Nanobody designs against a Hyphomicrobiales aldo/keto reductase

The surface that the nanobody covered on this Hyphomicrobiales aldo/keto reductase consisted mostly of loops, with parts of several strands and helices among them. It offered hydrophobic side chains to pack against, exposed backbone for hydrogen bonding, and several arginines. All structures and binding outcomes described here were computed by a predictive model, and none was measured.

Target sequence: MADVGAAVRAAGIARSQIFITTKVWVSNYSGSRFMASVDQSLADLQTDYIDLLLVHWPHGGASIAEQIEGLNRAVESGRVRHIGVSNYNSEMLRAATALSKHLLITNQVEYHPFLDQSAVLAQLAAERSSLMAYCGMAVGRVFETDLLASIAARRQRSVAQVVLRWLIQQERGVALSRTENIERIRSNTRIFDFLLTDDEMAAISALGAPGSRIVNPPHLAPDWD

Starting nanobody sequence: QVQLQESGGGLVQPGGSLTLSCAASGYTYNIIDMGWFRQAPGKENEGVAAIDIGIGRATYADSVKGRFTISRDNAKDTVYLRMNSLKPEDTAIYYCASATLIFAGLNVYAYWGQGTQVTVSS

Predicted starting complex, target first:
């Protein structure tokens, strides 16, 4: 029963039950700085391993090849269990996968009902990988949207729960970043006990609009597809 | 959702060998780890072995190190547990489980098989 996992979390959290994700900043992509950054993260977190290591942005530091080499060294060293990327477009993800000796399990990108990620999702599915969503609530825009409010009323859920359900119900597997409020509301999220219909999923996905990207720093972000 | 189906359990004599398999199906792209757990009568569920989907790093409980080997066939989304030098203490229901990326921030085995009985007795 899924309730056993919730009860264990409420009673206390061992390191093995926590999934720690950290990122390497662009200035640390080259040479010995990459592993030094990982070692600094381990020291700051007071742990001997990280569950998922990501590079933060594709531009601003070093080539994709150098970034992937660093990620591969980190996972091969045993300091991290899994590796992935952040803010890569489809072309960059294809290139990174071709360069990597090990599976890149995720690409962490902005994703919410107003931002179409069909191209990135399609490339991730082709590579047996998943999208990890950040800014899923679109900095509150979801709470101002009549369609989402009406679905929430029908389902006797909050708008936040509807959006989270839409994210995790995606056919190709959309993960939630740790900074979404999952940890703080885990005992009462109520997103695993209902489904959205195919029509509701399609209607939410159709909310996409031009100009809806929130996080797009000009020297770090790629040309988006 | 992920479905897990174990096979390979049975009755074996002490010192014998047995190989369990677990096939994953459904939306398997989110799987990051797979593992084996066991529950003996009157005891809590305990982790036996786990393997990550990336580089295939395996971990083992101290009680089975050197006797059990976990491996994965990525093409078939299947993991195996080869159990050698079996002892009566290894008698338990063995469960396959998978951890998925859906729960960022928590390392939770969210999907479980129905279990397969392993009995070690003379």
């Amino acid at each position: 029963m899924a309730d056993v996992g919730a009860a264990v979390r409420a009673a206390g959290i061992a390191r093995s039950q926590i999934f720690i994700t950290t990122k390497v900043w662009v200035s640390n992509y080259s040479g010995s700085r990459f592993m030094a950054s990982v070692d600094q993260s381990l020291a700051d977190l007071q742990t001997d391993y990280i569950d998922l290591l990501l590079v933060h942005w594709p531009h601003g530091g070093a080539s994709i090849a150098e970034q992937i080499e660093g990620l591969n060294r980190a996972v091969e060293s045993g300091r991290v269990r899994h590796i992935g990327v952040s803010n890569y477009n489809s072309e960059m993800l294809r290139a990174a996968t071709a360069l990597s000796k090990h599976l890149l399990i995720t690409n962490q990108v902005e994703y919410h009902p107003f931002l179409d990620q069909s191209a990135v999702l399609a490339q991730l599915a082709a590579e047996r990988s998943s999208l990890m969503a950040y800014c899923g609530m679109a900095v509150g825009r979801v709470f101002e949207t009549d369609l989402l409010a009406s679905i929430a009323a029908r389902r006797q859920r909050s708008v936040a729960q509807v959006v989270l359900r839409w994210l995790i119900q995606q056919e190709r597997g959309v993960a939630l970043s740790r900074t979404e409020n999952i940890e703080r509301i885990r005992s009462n999220t109520r997103i695993f006990d209902f489904l959205l219909t195919d029509d509701e999923m399609a209607a939410i996905s159709a909310l996409g609009a031009p100009g809806s990207r929130i996080v797009n720093p000009p020297h770090l972000a790629p040309d988006w597809d | 959702q992920v479905q897990l189906q174990e096979s390979g359990g049975g009755l074996v004599q002490p010192g014998g060998s047995l190989t369990l398999s677990c096939a994953a199906s459904g939306y398997t792209y989110n799987i990051i780890d797979m593992g084996w757990f066991r529950q003996a009568p009157g005891k809590e569920n305990e982790g036996v072995a786990a393997i990550d989907i990336g580089i295939g790093r395996a971990t083992y409980a101290d009680s089975v190190k050197g006797r059990f080997t976990i491996s994965r066939d990525n093409a078939k989304d299947t993991v195996y547990l080869r159990m050698n030098s079996l002892k009566p203490e290894d008698t338990a229901i063995y469960y396959c489980a998978s951890a998925t990326l859906i729960f960022a921030g928590l390392n939770v085995y969210a999907y479980w098989g129905q279990g397969t009985q392993v009995t070690v007795s003379s």

Residues are numbered sequentially along each chain, not by an antibody scheme. In the starting model, the binder's CDR3 placed L101 against the target's F19, I105, T106, M132 and A175, while binder G105 and N107 hydrogen-bonded to the target's backbone. D33 in CDR1 formed a salt bridge with target R81, and D77 in the framework formed another with target R128. CDR2 rested against the target's V75, H82 and H102. A script chose the mutations, making each on the best design so far.

Design 1. What Y29→V did, basically, was reduce predicted binding by a large margin. In the starting design, this CDR1 tyrosine lay against the target's R128 and R172. With valine, the model could not place the binder reliably. An aromatic ring offers a broad face to arginine side chains, and a short, branched valine probably could not reach far enough to replace it. The mutation was dropped.

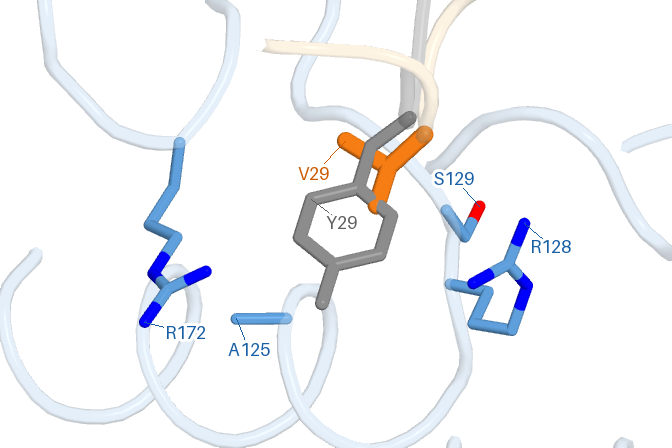
Y29→V is overlaid on the earlier pose near target A125, R128, S129 and R172, with the old side chain gray, the new one orange and the target's residues blue. The close-ups each come from a single predicted structure, whose polar contacts are dashed; the discussion ignores those that don't recur across predictions.

Design 2. The predicted binding outcome for N30→H, compared with the starting design, was a large loss. N30 in CDR1 had sat against G173 in a target loop, and the histidine variant gave no dependable arrangement of the complex. Packing against glycine means a close approach to the backbone, so there may have been too little room for an imidazole ring. Asparagine stayed.

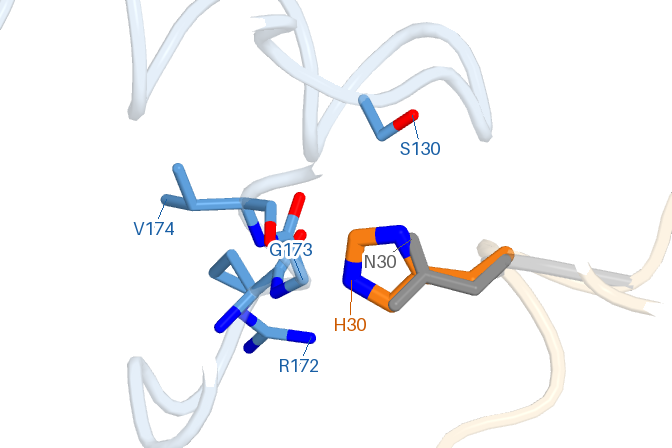
N30→H is overlaid on the earlier pose beside target S130, R172, G173 and V174.

Design 3. The model said that A104→S probably weakened the interface with the target. The methyl group of A104 in CDR3 had rested on target S177, whereas the serine variant's placement was uncertain. An added hydroxyl can be costly if it loses water without finding a hydrogen-bond partner, although that explanation was as tentative as the result. The mutation was not kept.

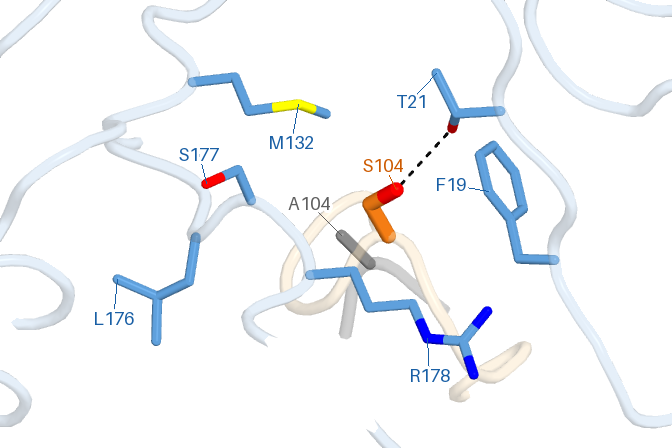
A104→S is shown with target F19, T21, M132, L176, S177 and R178.

Design 4. For the Y27→W variant, binding to the target was predicted to be far worse than for the starting design. Y27 in CDR1 had leaned on target E171, and with tryptophan no trustworthy binding mode emerged. The mutation preserved aromatic character but enlarged the ring system and removed the hydroxyl, either of which might have spoiled the fit. Tyrosine was retained.

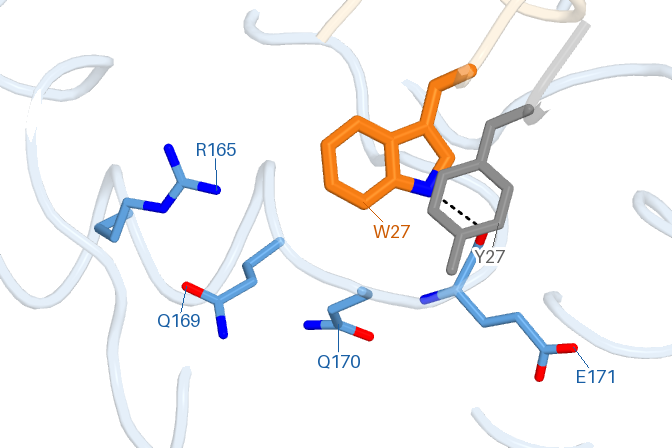
Y27→W is shown with target R165, Q169, Q170 and E171.

Design 5. Versus the best design so far, still the starting one, G54→N was predicted to bind worse. G54 in CDR2 had only grazed target L103, and the model was unsure where the variant sat. So faint a contact did not explain the loss. Glycine may have mattered for its small size or for the backbone angles it allowed in the loop, and it was left in place.

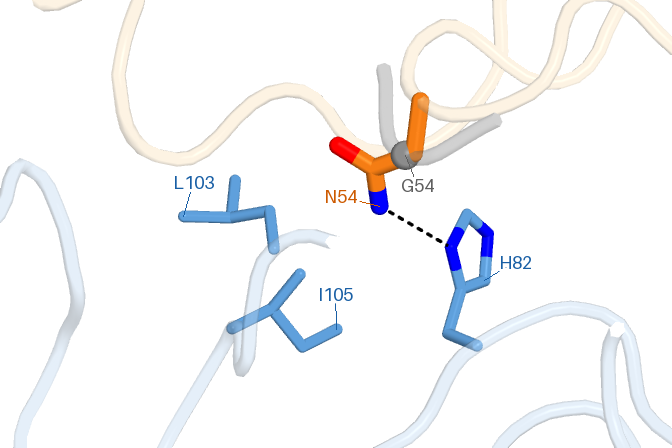
G54→N is shown with target H82, L103 and I105.

Design 6. What L106→F did was cut predicted binding sharply. L106 in CDR3 had made only glancing contact with the target's Q17, F19 and R186, and the phenylalanine variant had no well-defined position on the target. Its neighbours in the binder, G105 and N107, both hydrogen-bonded to the target's backbone, so a larger, more rigid side chain may have disturbed that pairing. The mutation was discarded.

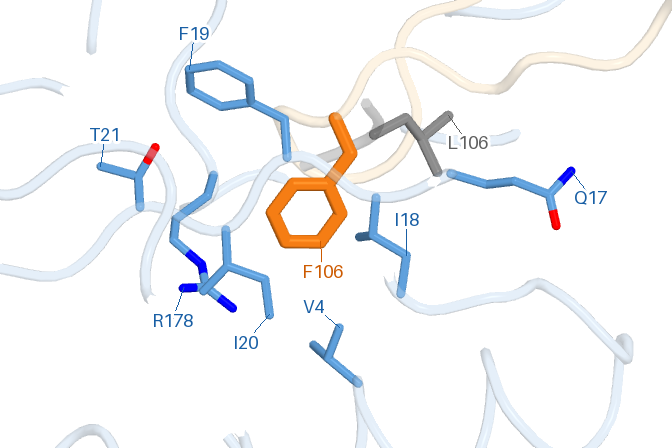
L106→F is shown with target residues including Q17, I18, F19 and R178.

Design 7. The computed outcome for Y29→R, with the starting design as the point of comparison, was a large loss of binding. Where the binder's tyrosine had met target R128 and R172, the arginine variant yielded no reliable contacts. Arginine had the length that valine lacked, but it gave up the aromatic ring and would have brought positive charge to an already positive patch. Either could have contributed, and tyrosine stayed.

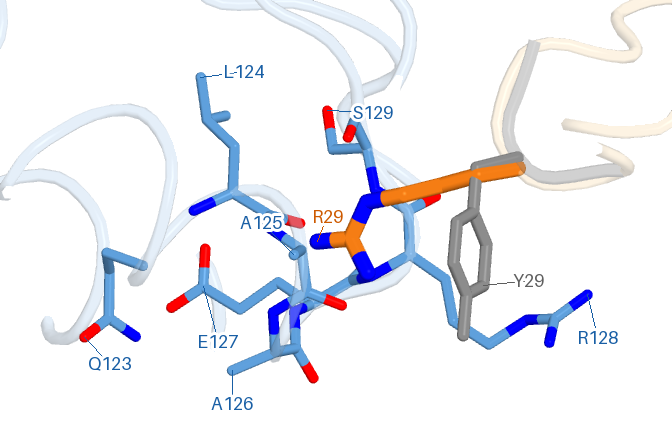
Y29→R is overlaid on the earlier pose beside the target stretch from Q123 to S129.

Design 8. According to the model, V108→I greatly weakened the interface with the target. V108 in CDR3 had no consistent contact with the target, yet one extra methylene left the model unable to settle on a complex. The contacts did not explain this result, though an effect on the shape of CDR3 was possible. The mutation was not carried forward.

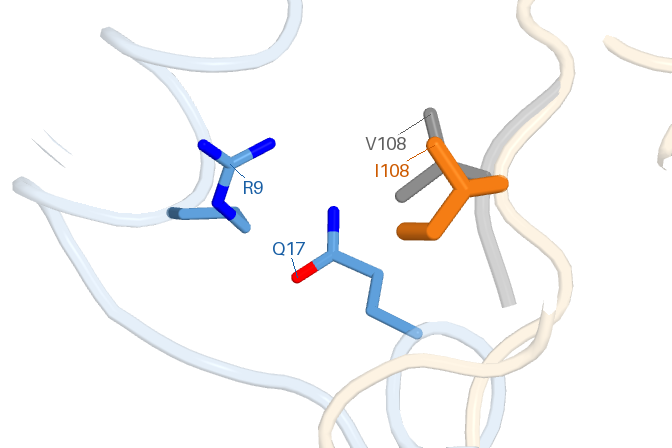
V108→I is overlaid on the earlier pose near target R9 and Q17.

Design 9. For the F103→Y variant, predicted binding was about the same as for the starting design. F103 in CDR3 had packed against target F192, and tyrosine kept that contact while also reaching target L176. The shared ring probably did the useful work, with the hydroxyl tolerated. The added contact brought no clear advantage, so phenylalanine was kept.

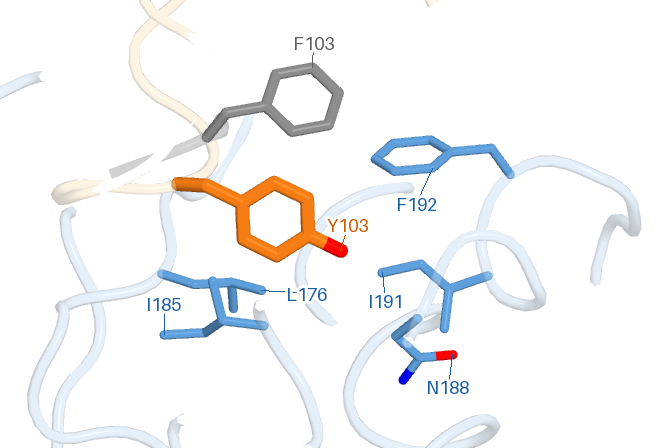
F103→Y is shown with target L176, I185, N188, I191 and F192.

Design 10. Versus the best design so far, D52→E was predicted to bind far better. D52 in CDR2 had touched target H82, and glutamate lay against both H82 and R81. Its extra methylene plausibly carried the negative charge closer to that arginine, which was already paired with binder D33. Contacts also appeared elsewhere: binder I55 met target E76, binder F103 met target L176, and framework N74 gained a backbone hydrogen bond to target R128. These suggested that the whole nanobody had settled a little differently. The variant became the best design so far, and E52 was carried forward.

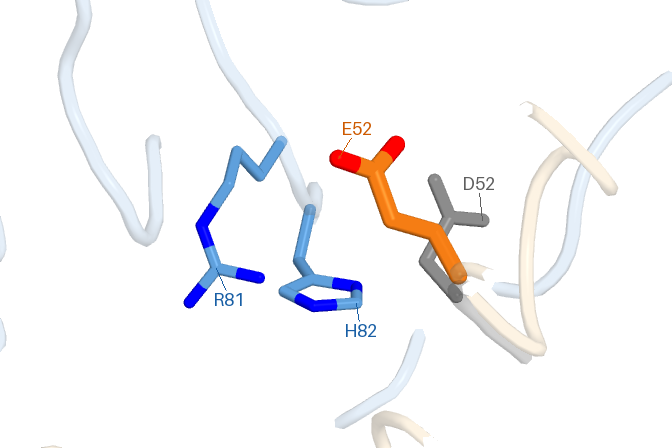
D52→E is shown with target R81 and H82.

Design 11. What Y29→Q did to the E52 design was lower its predicted binding steeply. In that design, binder Y29 had rested on target R128, and with glutamine the model found no convincing placement. Glutamine is uncharged and longer than valine, so neither charge repulsion nor short reach alone could account for all the losses here. The missing aromatic ring was the likelier common cause. The mutation was dropped.

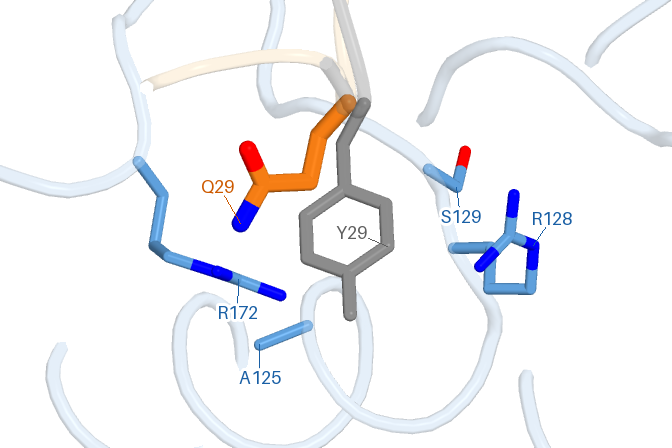
Y29→Q is overlaid on the earlier pose near target A125, R128, S129 and R172.

Design 12. The predicted binding outcome for Y29→F, set against the E52 design, was a wash. Phenylalanine preserved the tyrosine's contact with target R128 and also touched target A125. Taken with the valine, arginine and glutamine results, this suggested that the position needed a flat aromatic ring and could do without the hydroxyl. With no clear gain, Y29 remained.

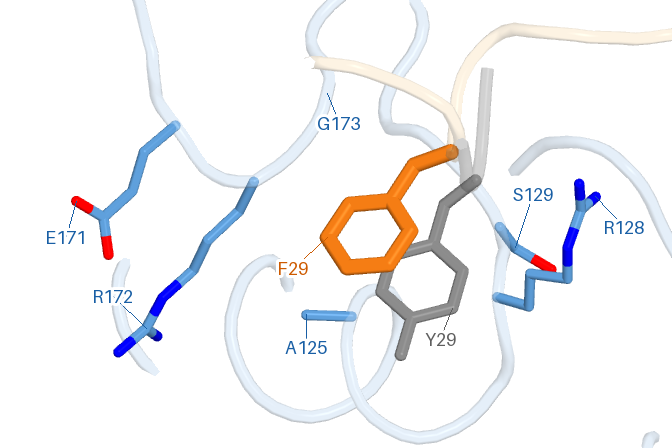
Y29→F is shown with target residues including A125, R128, S129 and R172.

Design 13. The model said that G54→P severely weakened the interface relative to the E52 design. Binder G54 had just brushed the target's H102 and L103, and the proline variant could not be positioned with any certainty. Proline restricts the backbone and removes its amide hydrogen. Along with the asparagine result, this pointed to a CDR2 loop that depended on glycine's flexibility or compactness. Glycine stayed.

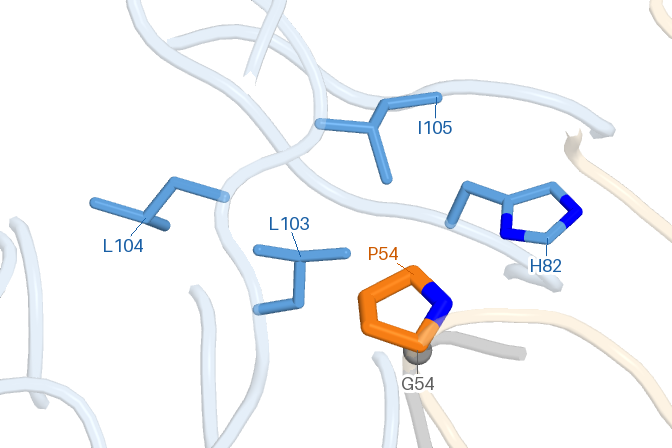
G54→P is overlaid on the earlier pose beside target H82, L103, L104 and I105.

Design 14. For the G105→S variant, binding to the target was predicted to be better than for the E52 design. G105 in CDR3 had formed a backbone-to-backbone hydrogen bond with target F19, and serine kept the same bond, so the contacts at this position did not explain the gain. Serine is less flexible than glycine and may have helped hold the loop in its bound shape. The mutation was kept.

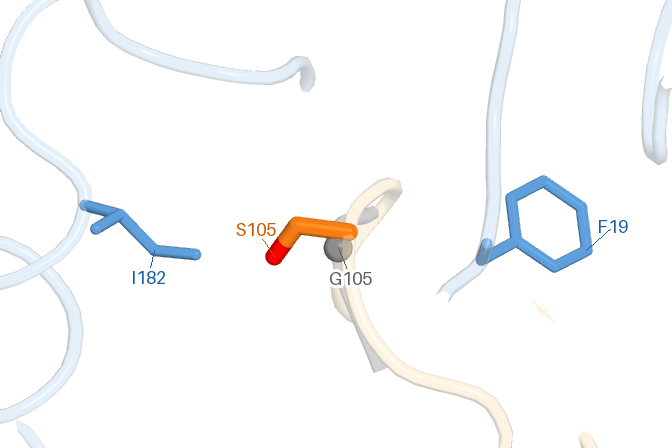
G105→S is shown with target F19 and I182.

The best design overall was design 14, which combined D52→E with G105→S and was predicted to bind far better than the starting nanobody.

Final sequence: QVQLQESGGGLVQPGGSLTLSCAASGYTYNIIDMGWFRQAPGKENEGVAAIEIGIGRATYADSVKGRFTISRDNAKDTVYLRMNSLKPEDTAIYYCASATLIFASLNVYAYWGQGTQVTVSS

Its complex was modelled with confidence. Binder E52 joined D33 in salt-bridging to target R81, and binder I102 and A104 both made backbone hydrogen bonds with target L176.

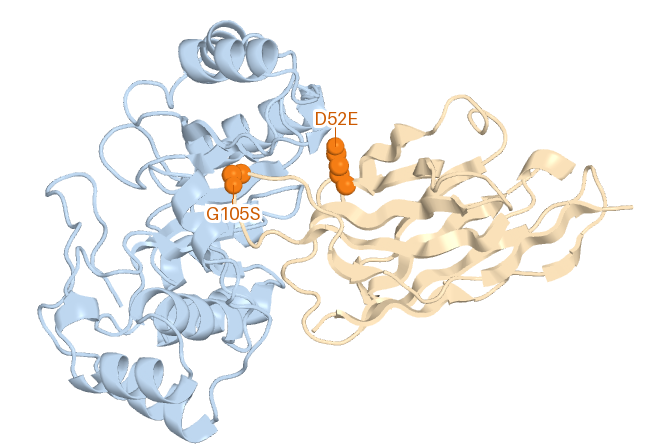
The whole final complex is shown with the target pale blue, the binder pale orange, and the side chains from D52→E and G105→S as orange spheres.

For this target, the predictions favored a CDR3 that combined hydrophobic packing with backbone pairing. Binder L101 covered the patch around target F19, I105 and M132, while either phenylalanine or tyrosine at binder position 103 served against target F192. Serine was preferred to glycine at binder position 105, and alanine probably to serine at 104. Around target R81 and H82, the models favored acidic side chains, with glutamate at binder position 52 giving the largest gain. Beside target R128, they favored tyrosine or phenylalanine at binder position 29. The binder's I32, D33, I55, R57, D77, L101 and N107 also carried the interface, but they were never mutated, so their importance was inferred from contacts alone.

The predictions disfavored the non-aromatic replacements tried at binder position 29, both replacements of G54, and the bulkier side chains tried at Y27, N30, L106 and V108. The binder's G54, L106 and V108 made little or no contact with the target, so a lack of contact was no sign that a position had room for a larger residue.